# Substitutions in an antibody Fv modelled against translation initiation factor IF-1 2

The starting design is an antibody Fv that sits across strands and adjoining loops of its target, translation initiation factor IF-1 2. All structures and outcomes described here are computed, and none comes from a binding experiment.

Target sequence: MAKDDVIQMQGEVIENLPNATFRVKLENGHVVLGHISGKMRMHYIRILPGDKVTVELTPYDLSRARIVFRAK

Starting design: VH: QVQLQQSGPRLVRPSQTLSLTCAISGDSVTNEDIFWSWIRQSPSRGLEWLGRTYYLQDRVDDYAVSVKSRITVNPDTSRNQFTLQLNSVTPEDTALYYCARQAYKRDGRAATFGYWGQGTLVTVSS VL: QSALTQPASVSGSPGQSITISCTGTSSGGVIFSVVSWYQQHPDKAPKVLLYEVSKRPSGVSSRFSGSKSGNTASLTISGLQAEDQADYHCSSLTRWLQIVFGGGTKLTVL

Numbering is sequential along each chain, not by an antibody scheme. Heavy-chain CDR-H2 lies against target R23 and the strand from H30 to L33. The target loop from P59 to S63 is surrounded by CDR-H1, CDR-H3 and the light-chain CDRs, which also reach target D5, I7, M9 and N28. Each variant is built on, and compared with, the best design so far, called the incumbent.

## 1. Heavy-chain G108M

G108M in CDR-H3 leaves computed binding about level, and the starting design stays. The glycine only grazes target Y60, and the longer methionine finds no lasting partner.

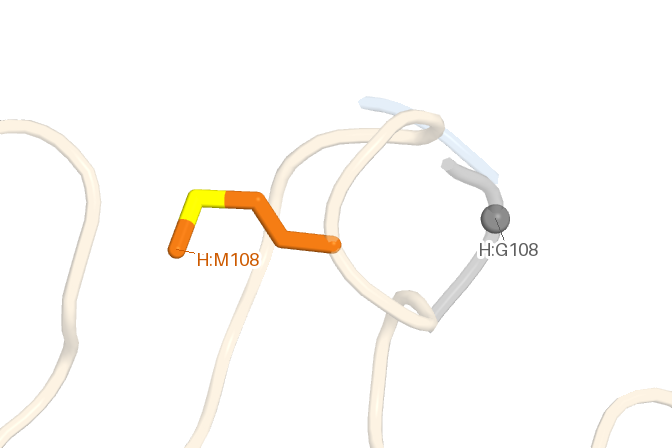
Heavy-chain G108M, with the old binder overlaid on the new pose, the old residue gray and the new orange; target residues, blue in close-ups, are too distant to appear here. Throughout, dashed lines are the polar contacts of just the one model drawn; a bond that most other predictions lack is treated as absent in the text.

## 2. Heavy-chain Y54H

With Y54H in CDR-H2, the design performs much as before in silico and is not kept. Histidine gives up the tyrosine's packing against target H30 and its hydrogen bonds to H30 and the V31 backbone. These may be dispensable, or offset by a new contact between heavy-chain L56 and target S63.

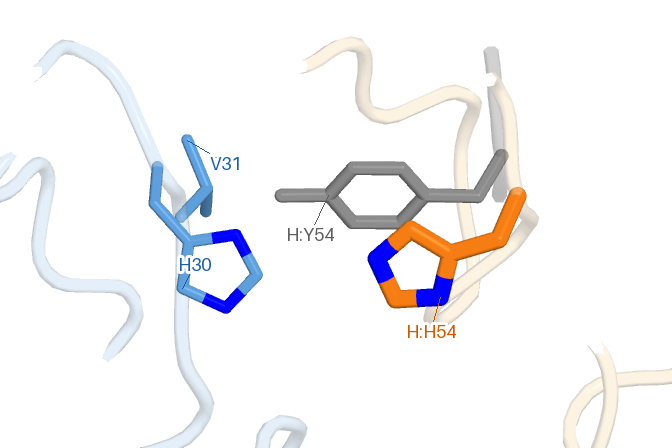
Heavy-chain Y54H beside target H30 and V31.

## 3. Heavy-chain Y104D and light-chain L93F

Pairing Y104D in CDR-H3 with L93F in CDR-L3 sends computed binding down, so the incumbent stands. The tyrosine rests against target S63 and the leucine against P59 and L62, but the variant cannot be placed reliably. Either the added charge or the bulkier ring could be responsible.

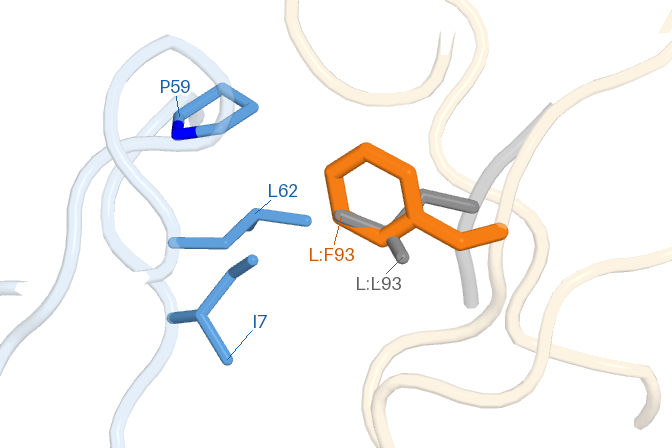
Light-chain L93F with target I7, P59 and L62.

## 4. Heavy-chain Y104K

Y104K improves the modelled interface, and this variant becomes the incumbent. Lysine keeps the contact with target S63, while its backbone hydrogen-bonds to that of L62. Heavy-chain R106 now meets target Y60, and light-chain R95 bonds to the target V6 backbone. The lysine forms no salt bridge, suggesting that the benefit lies in how CDR-H3 settles.

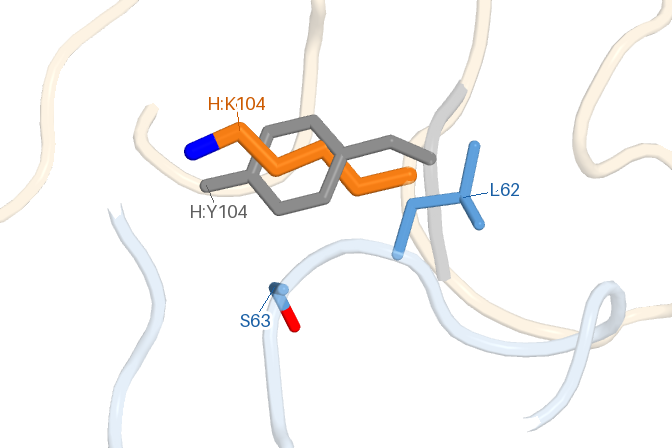
Heavy-chain Y104K with target L62 and S63.

## 5. Heavy-chain A110G and light-chain L93V

The variant carrying A110G in CDR-H3 and L93V in CDR-L3 underperforms in silico and is set aside. Glycine loses the alanine's contact with target Y60, while valine leaves L62 and only skims P59. Heavy-chain F35 also parts from target H30, and light-chain R95 from V6. Reduced nonpolar packing is a plausible cause, though the two substitutions cannot be separated.

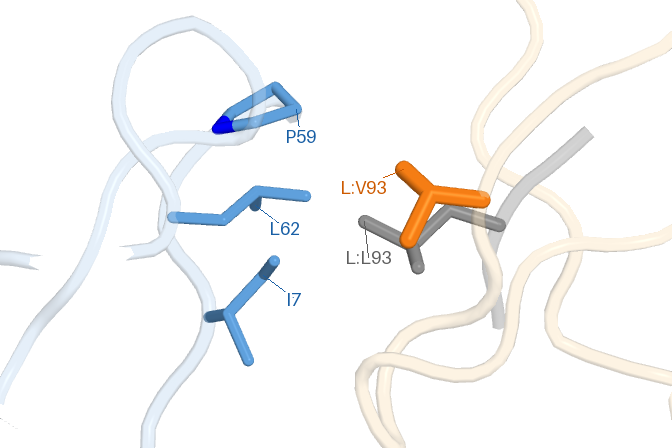
Light-chain L93V near target I7, P59 and L62.

## 6. Light-chain L93A

L93A alone makes the design far less likely to bind, by the model, and leucine is retained. No dependable bound arrangement emerges. Alanine is probably too short to cover target P59 and L62. This result isolates the position and fits the setbacks of the pairs containing phenylalanine or valine.

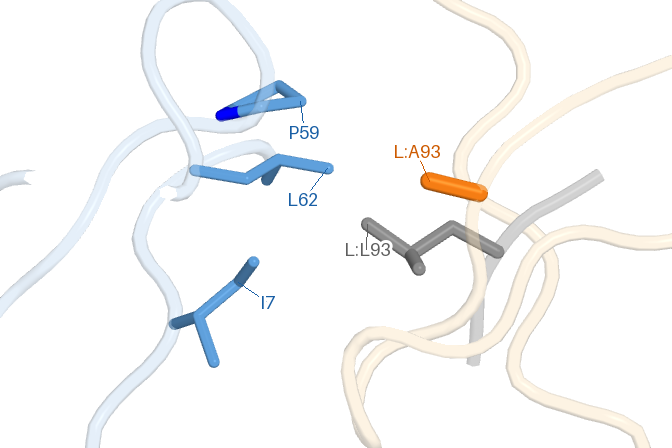
Light-chain L93A near target I7, P59 and L62.

## 7. Heavy-chain Q57G and light-chain I99T

Computed binding goes up with Q57G in CDR-H2 and I99T in CDR-L3, and both are carried forward. The glutamine brushes target E15, L17 and R23, and glycine only R23. Neither residue at light-chain position 99 engages the target consistently. Elsewhere, heavy-chain D62 loses packing with target H30, light-chain L93 loses P59, and light-chain R95 loses its bond to V6. The contacts do not explain the gain, and neither substitution can be credited alone.

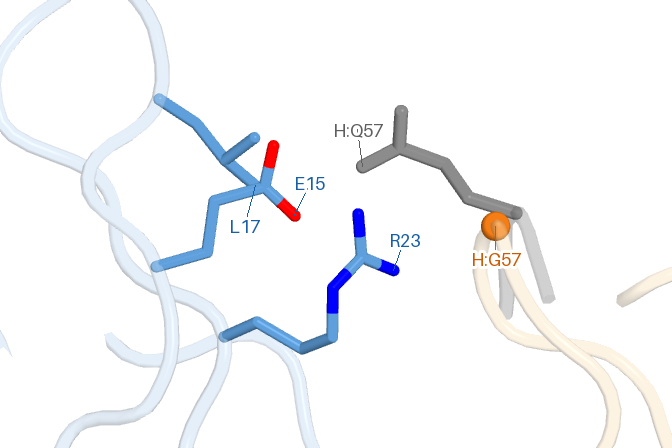
Heavy-chain Q57G with target E15, L17 and R23.

## 8. Heavy-chain V60A

The V60A variant, altered in CDR-H2, outperforms the incumbent in silico and replaces it. Alanine still reaches target V31, while heavy-chain D62 regains its packing with target H30 and light-chain L93 with P59. The smaller side chain may let the neighbouring surfaces fit more closely.

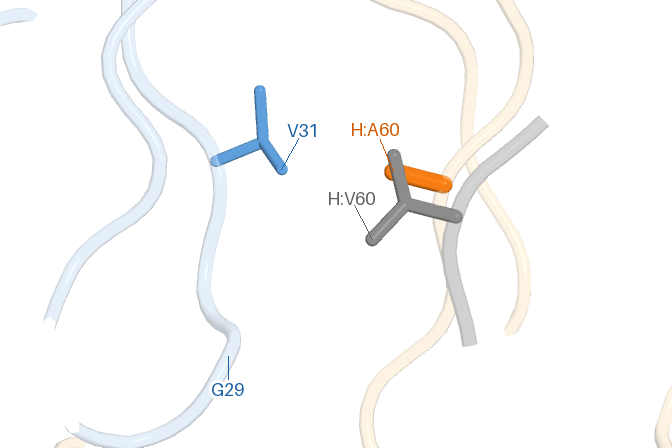
Heavy-chain V60A beside target G29 and V31.

## 9. Light-chain W96Y

W96Y in CDR-L3 makes no clear difference to computed binding and is not adopted. The hydrogen bond to target N28 survives, as suits a bond made by the binder's backbone. Tyrosine adds contacts with target M9 and E27 without evident benefit.

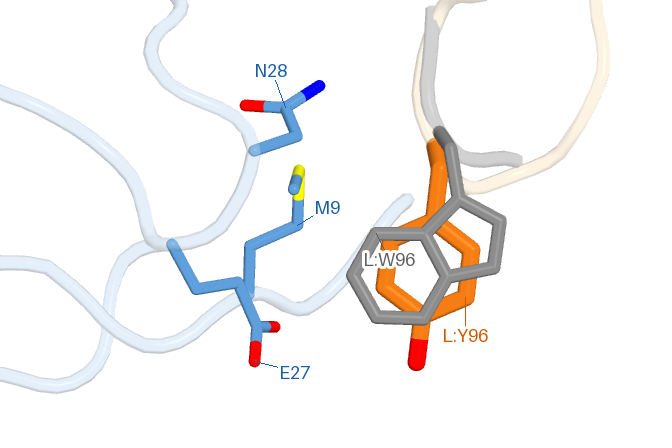
Light-chain W96Y with target M9, E27 and N28.

## 10. Heavy-chain F35Y and A111W

When F35Y in CDR-H1 accompanies A111W in CDR-H3, the modelled interface deteriorates sharply, and neither is kept. Tyrosine preserves the phenylalanine's contacts with target H30 and L62. Tryptophan presses against target L62, which alanine scarcely reaches, and hydrogen-bonds to the P59 backbone. Light-chain L97 gains target I7, but heavy-chain D58 loses its packing and salt bridge with R23, along with its proximity to E15. The added bulk may shift the binder and pull CDR-H2 out of position.

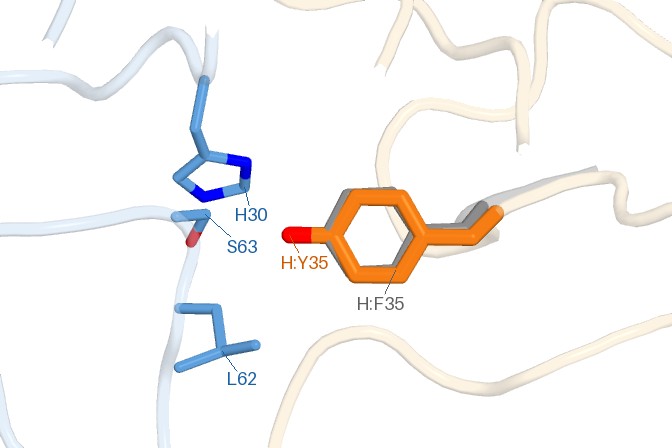
Heavy-chain F35Y with target H30, L62 and S63.

## 11. Heavy-chain F35I and R52N

F35I together with R52N in CDR-H2 lowers computed binding, leaving the incumbent in place. Isoleucine makes only glancing contact with target H30 and L62, and asparagine lacks the arginine's faint contact with H30. Heavy-chain D58 also loses packing against target R23. An aromatic ring may span target H30 and L62 better than a branched side chain, although R52N could contribute.

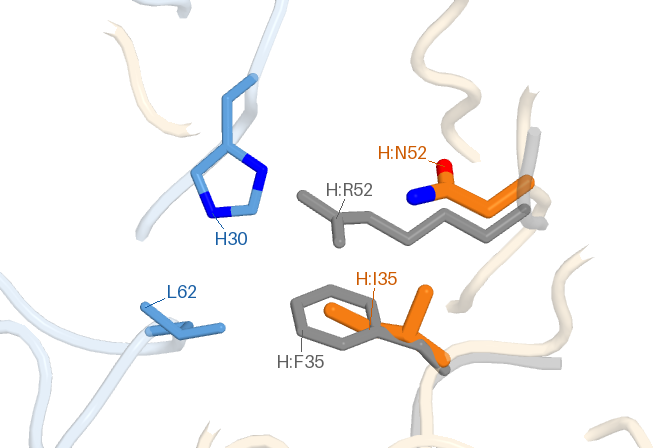
Heavy-chain F35I and R52N with target H30 and L62.

## 12. Heavy-chain L56D

With L56D in CDR-H2, computed binding falls steeply, so leucine stays. The backbone hydrogen bond to target R23 persists, but packing along V31, V32 and L33 disappears. Heavy-chain D58 also loses its packing and salt bridge with target R23. A carboxylate is costly to strip of water and probably suits this nonpolar stretch poorly.

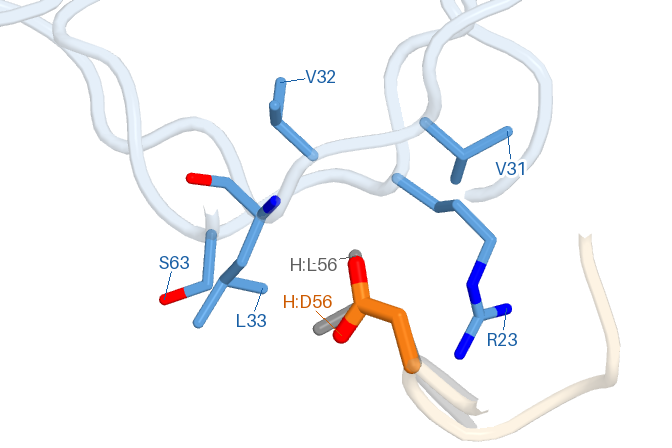
Heavy-chain L56D with target R23, V31, V32, L33 and S63.

## 13. Heavy-chain K105S

K105S in CDR-H3 roughly ties with the incumbent in silico and is not carried forward. Lysine here lies at the fringe of target Y60, D61 and S63, whereas serine sits against D61. The positive charge appears to contribute little, despite the nearby acid.

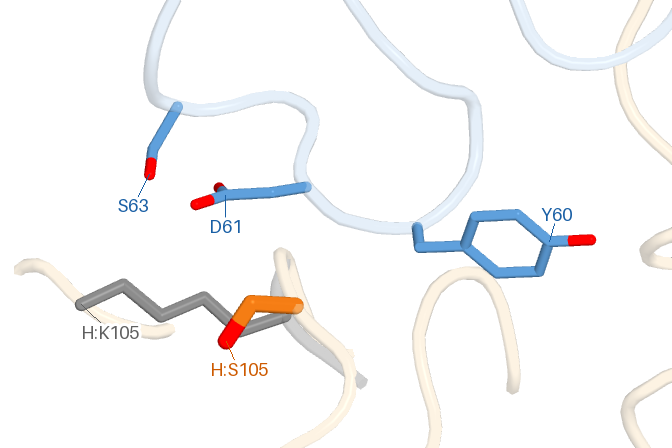
Heavy-chain K105S near target Y60, D61 and S63.

## 14. Heavy-chain D58Y

By the model, D58Y in CDR-H2 leaves the design about as likely to bind, and the incumbent holds. Tyrosine stays against target R23, giving up the salt bridge but also removing a negative charge close to E15. The lost attraction and relieved repulsion may cancel.

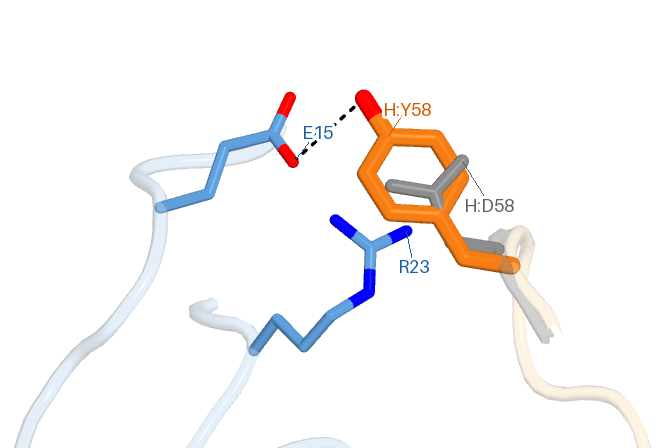
Heavy-chain D58Y with target E15 and R23.

## 15. Light-chain L97I

Computed binding is essentially unchanged by L97I in CDR-L3, which is not retained. Isoleucine keeps the leucine's contacts with target M9 and H30 and adds I7, L57 and L62. The contacts do not show why this wider reach brings no advantage.

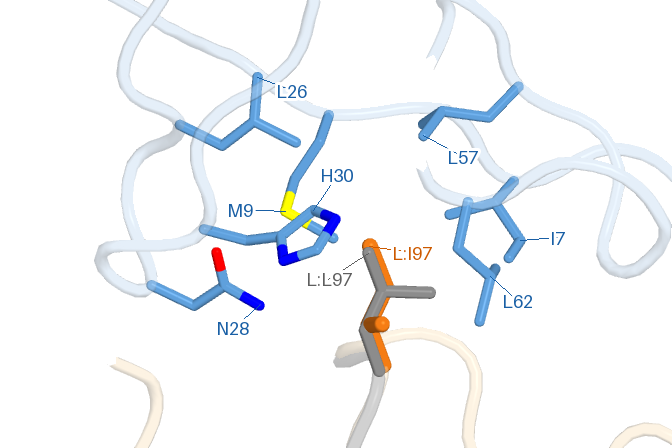
Light-chain L97I among target residues including I7, M9, H30, L57 and L62.

## 16. Heavy-chain Y54V and L56W

Combining Y54V and L56W in CDR-H2 gives a variant that underperforms by a wide margin in silico and is dropped. Valine loses the tyrosine's contacts with target H30 and V31. Tryptophan lies against target R23 and V31 but lacks the leucine's backbone bond to R23 and its reach to V32 and L33. Heavy-chain D58 also separates from target R23 and E15. Since Y54H is tolerated and L56D is not, L56W is the likelier cause, though it is not tested alone.

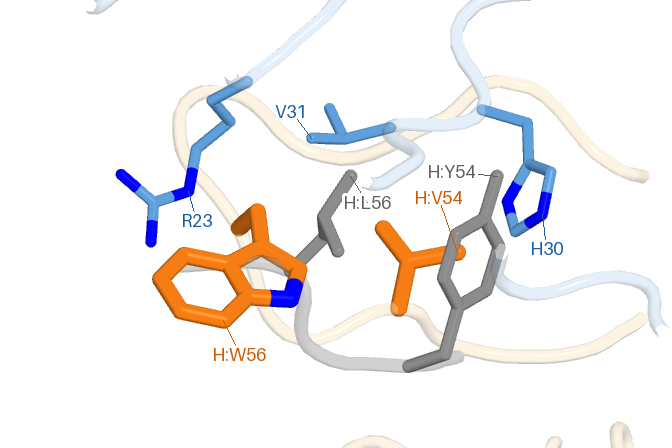
Heavy-chain Y54V and L56W with target R23, H30 and V31, the old binder overlaid on the new pose.

## 17. Light-chain L97Y

L97Y neither raises nor lowers computed binding appreciably, and the incumbent remains. Tyrosine keeps target H30, trades M9 for I7, L57, T58 and L62, and hydrogen-bonds to the T58 backbone. The site seems to accept several large, mostly nonpolar shapes.

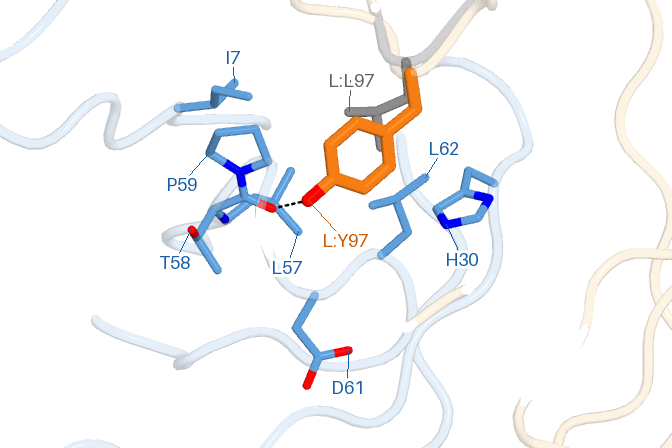
Light-chain L97Y among target residues including I7, H30, L57, T58 and L62.

## The final design and what the target favors

The best design overall is variant 8, carrying heavy-chain Q57G, V60A and Y104K and light-chain I99T. It far outperforms the starting design in silico, and its interface is predicted with confidence.

Final design: VH: QVQLQQSGPRLVRPSQTLSLTCAISGDSVTNEDIFWSWIRQSPSRGLEWLGRTYYLGDRADDYAVSVKSRITVNPDTSRNQFTLQLNSVTPEDTALYYCARQAKKRDGRAATFGYWGQGTLVTVSS VL: QSALTQPASVSGSPGQSITISCTGTSSGGVIFSVVSWYQQHPDKAPKVLLYEVSKRPSGVSSRFSGSKSGNTASLTISGLQAEDQADYHCSSLTRWLQTVFGGGTKLTVL

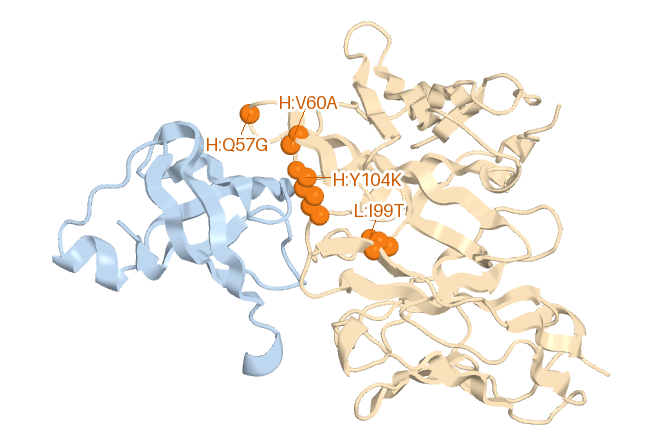
The final complex, with the target pale blue, the binder pale orange and side chains that differ from the start as orange spheres.

The predictions most clearly favor leucine at two nonpolar sites: heavy-chain 56 along target V31 to L33, and light-chain 93 against target P59 and L62. They prefer lysine to tyrosine at heavy-chain 104, beside target L62 and S63, and alanine to valine at heavy-chain 60, against target V31. On the evidence of paired substitutions only, they also favor phenylalanine at heavy-chain 35, alanines at heavy-chain 110 and 111, and heavy-chain G57 together with light-chain T99.

Heavy-chain 58, 105 and 108 and light-chain 96 and 97 tolerate the replacements tried, as heavy-chain 54 tolerates histidine, and extra contacts alone do not ensure better computed binding. The predictions argue against an acid at heavy-chain 56, a shortened side chain at light-chain 93 and, less certainly, large aromatic rings at either site or at heavy-chain 111.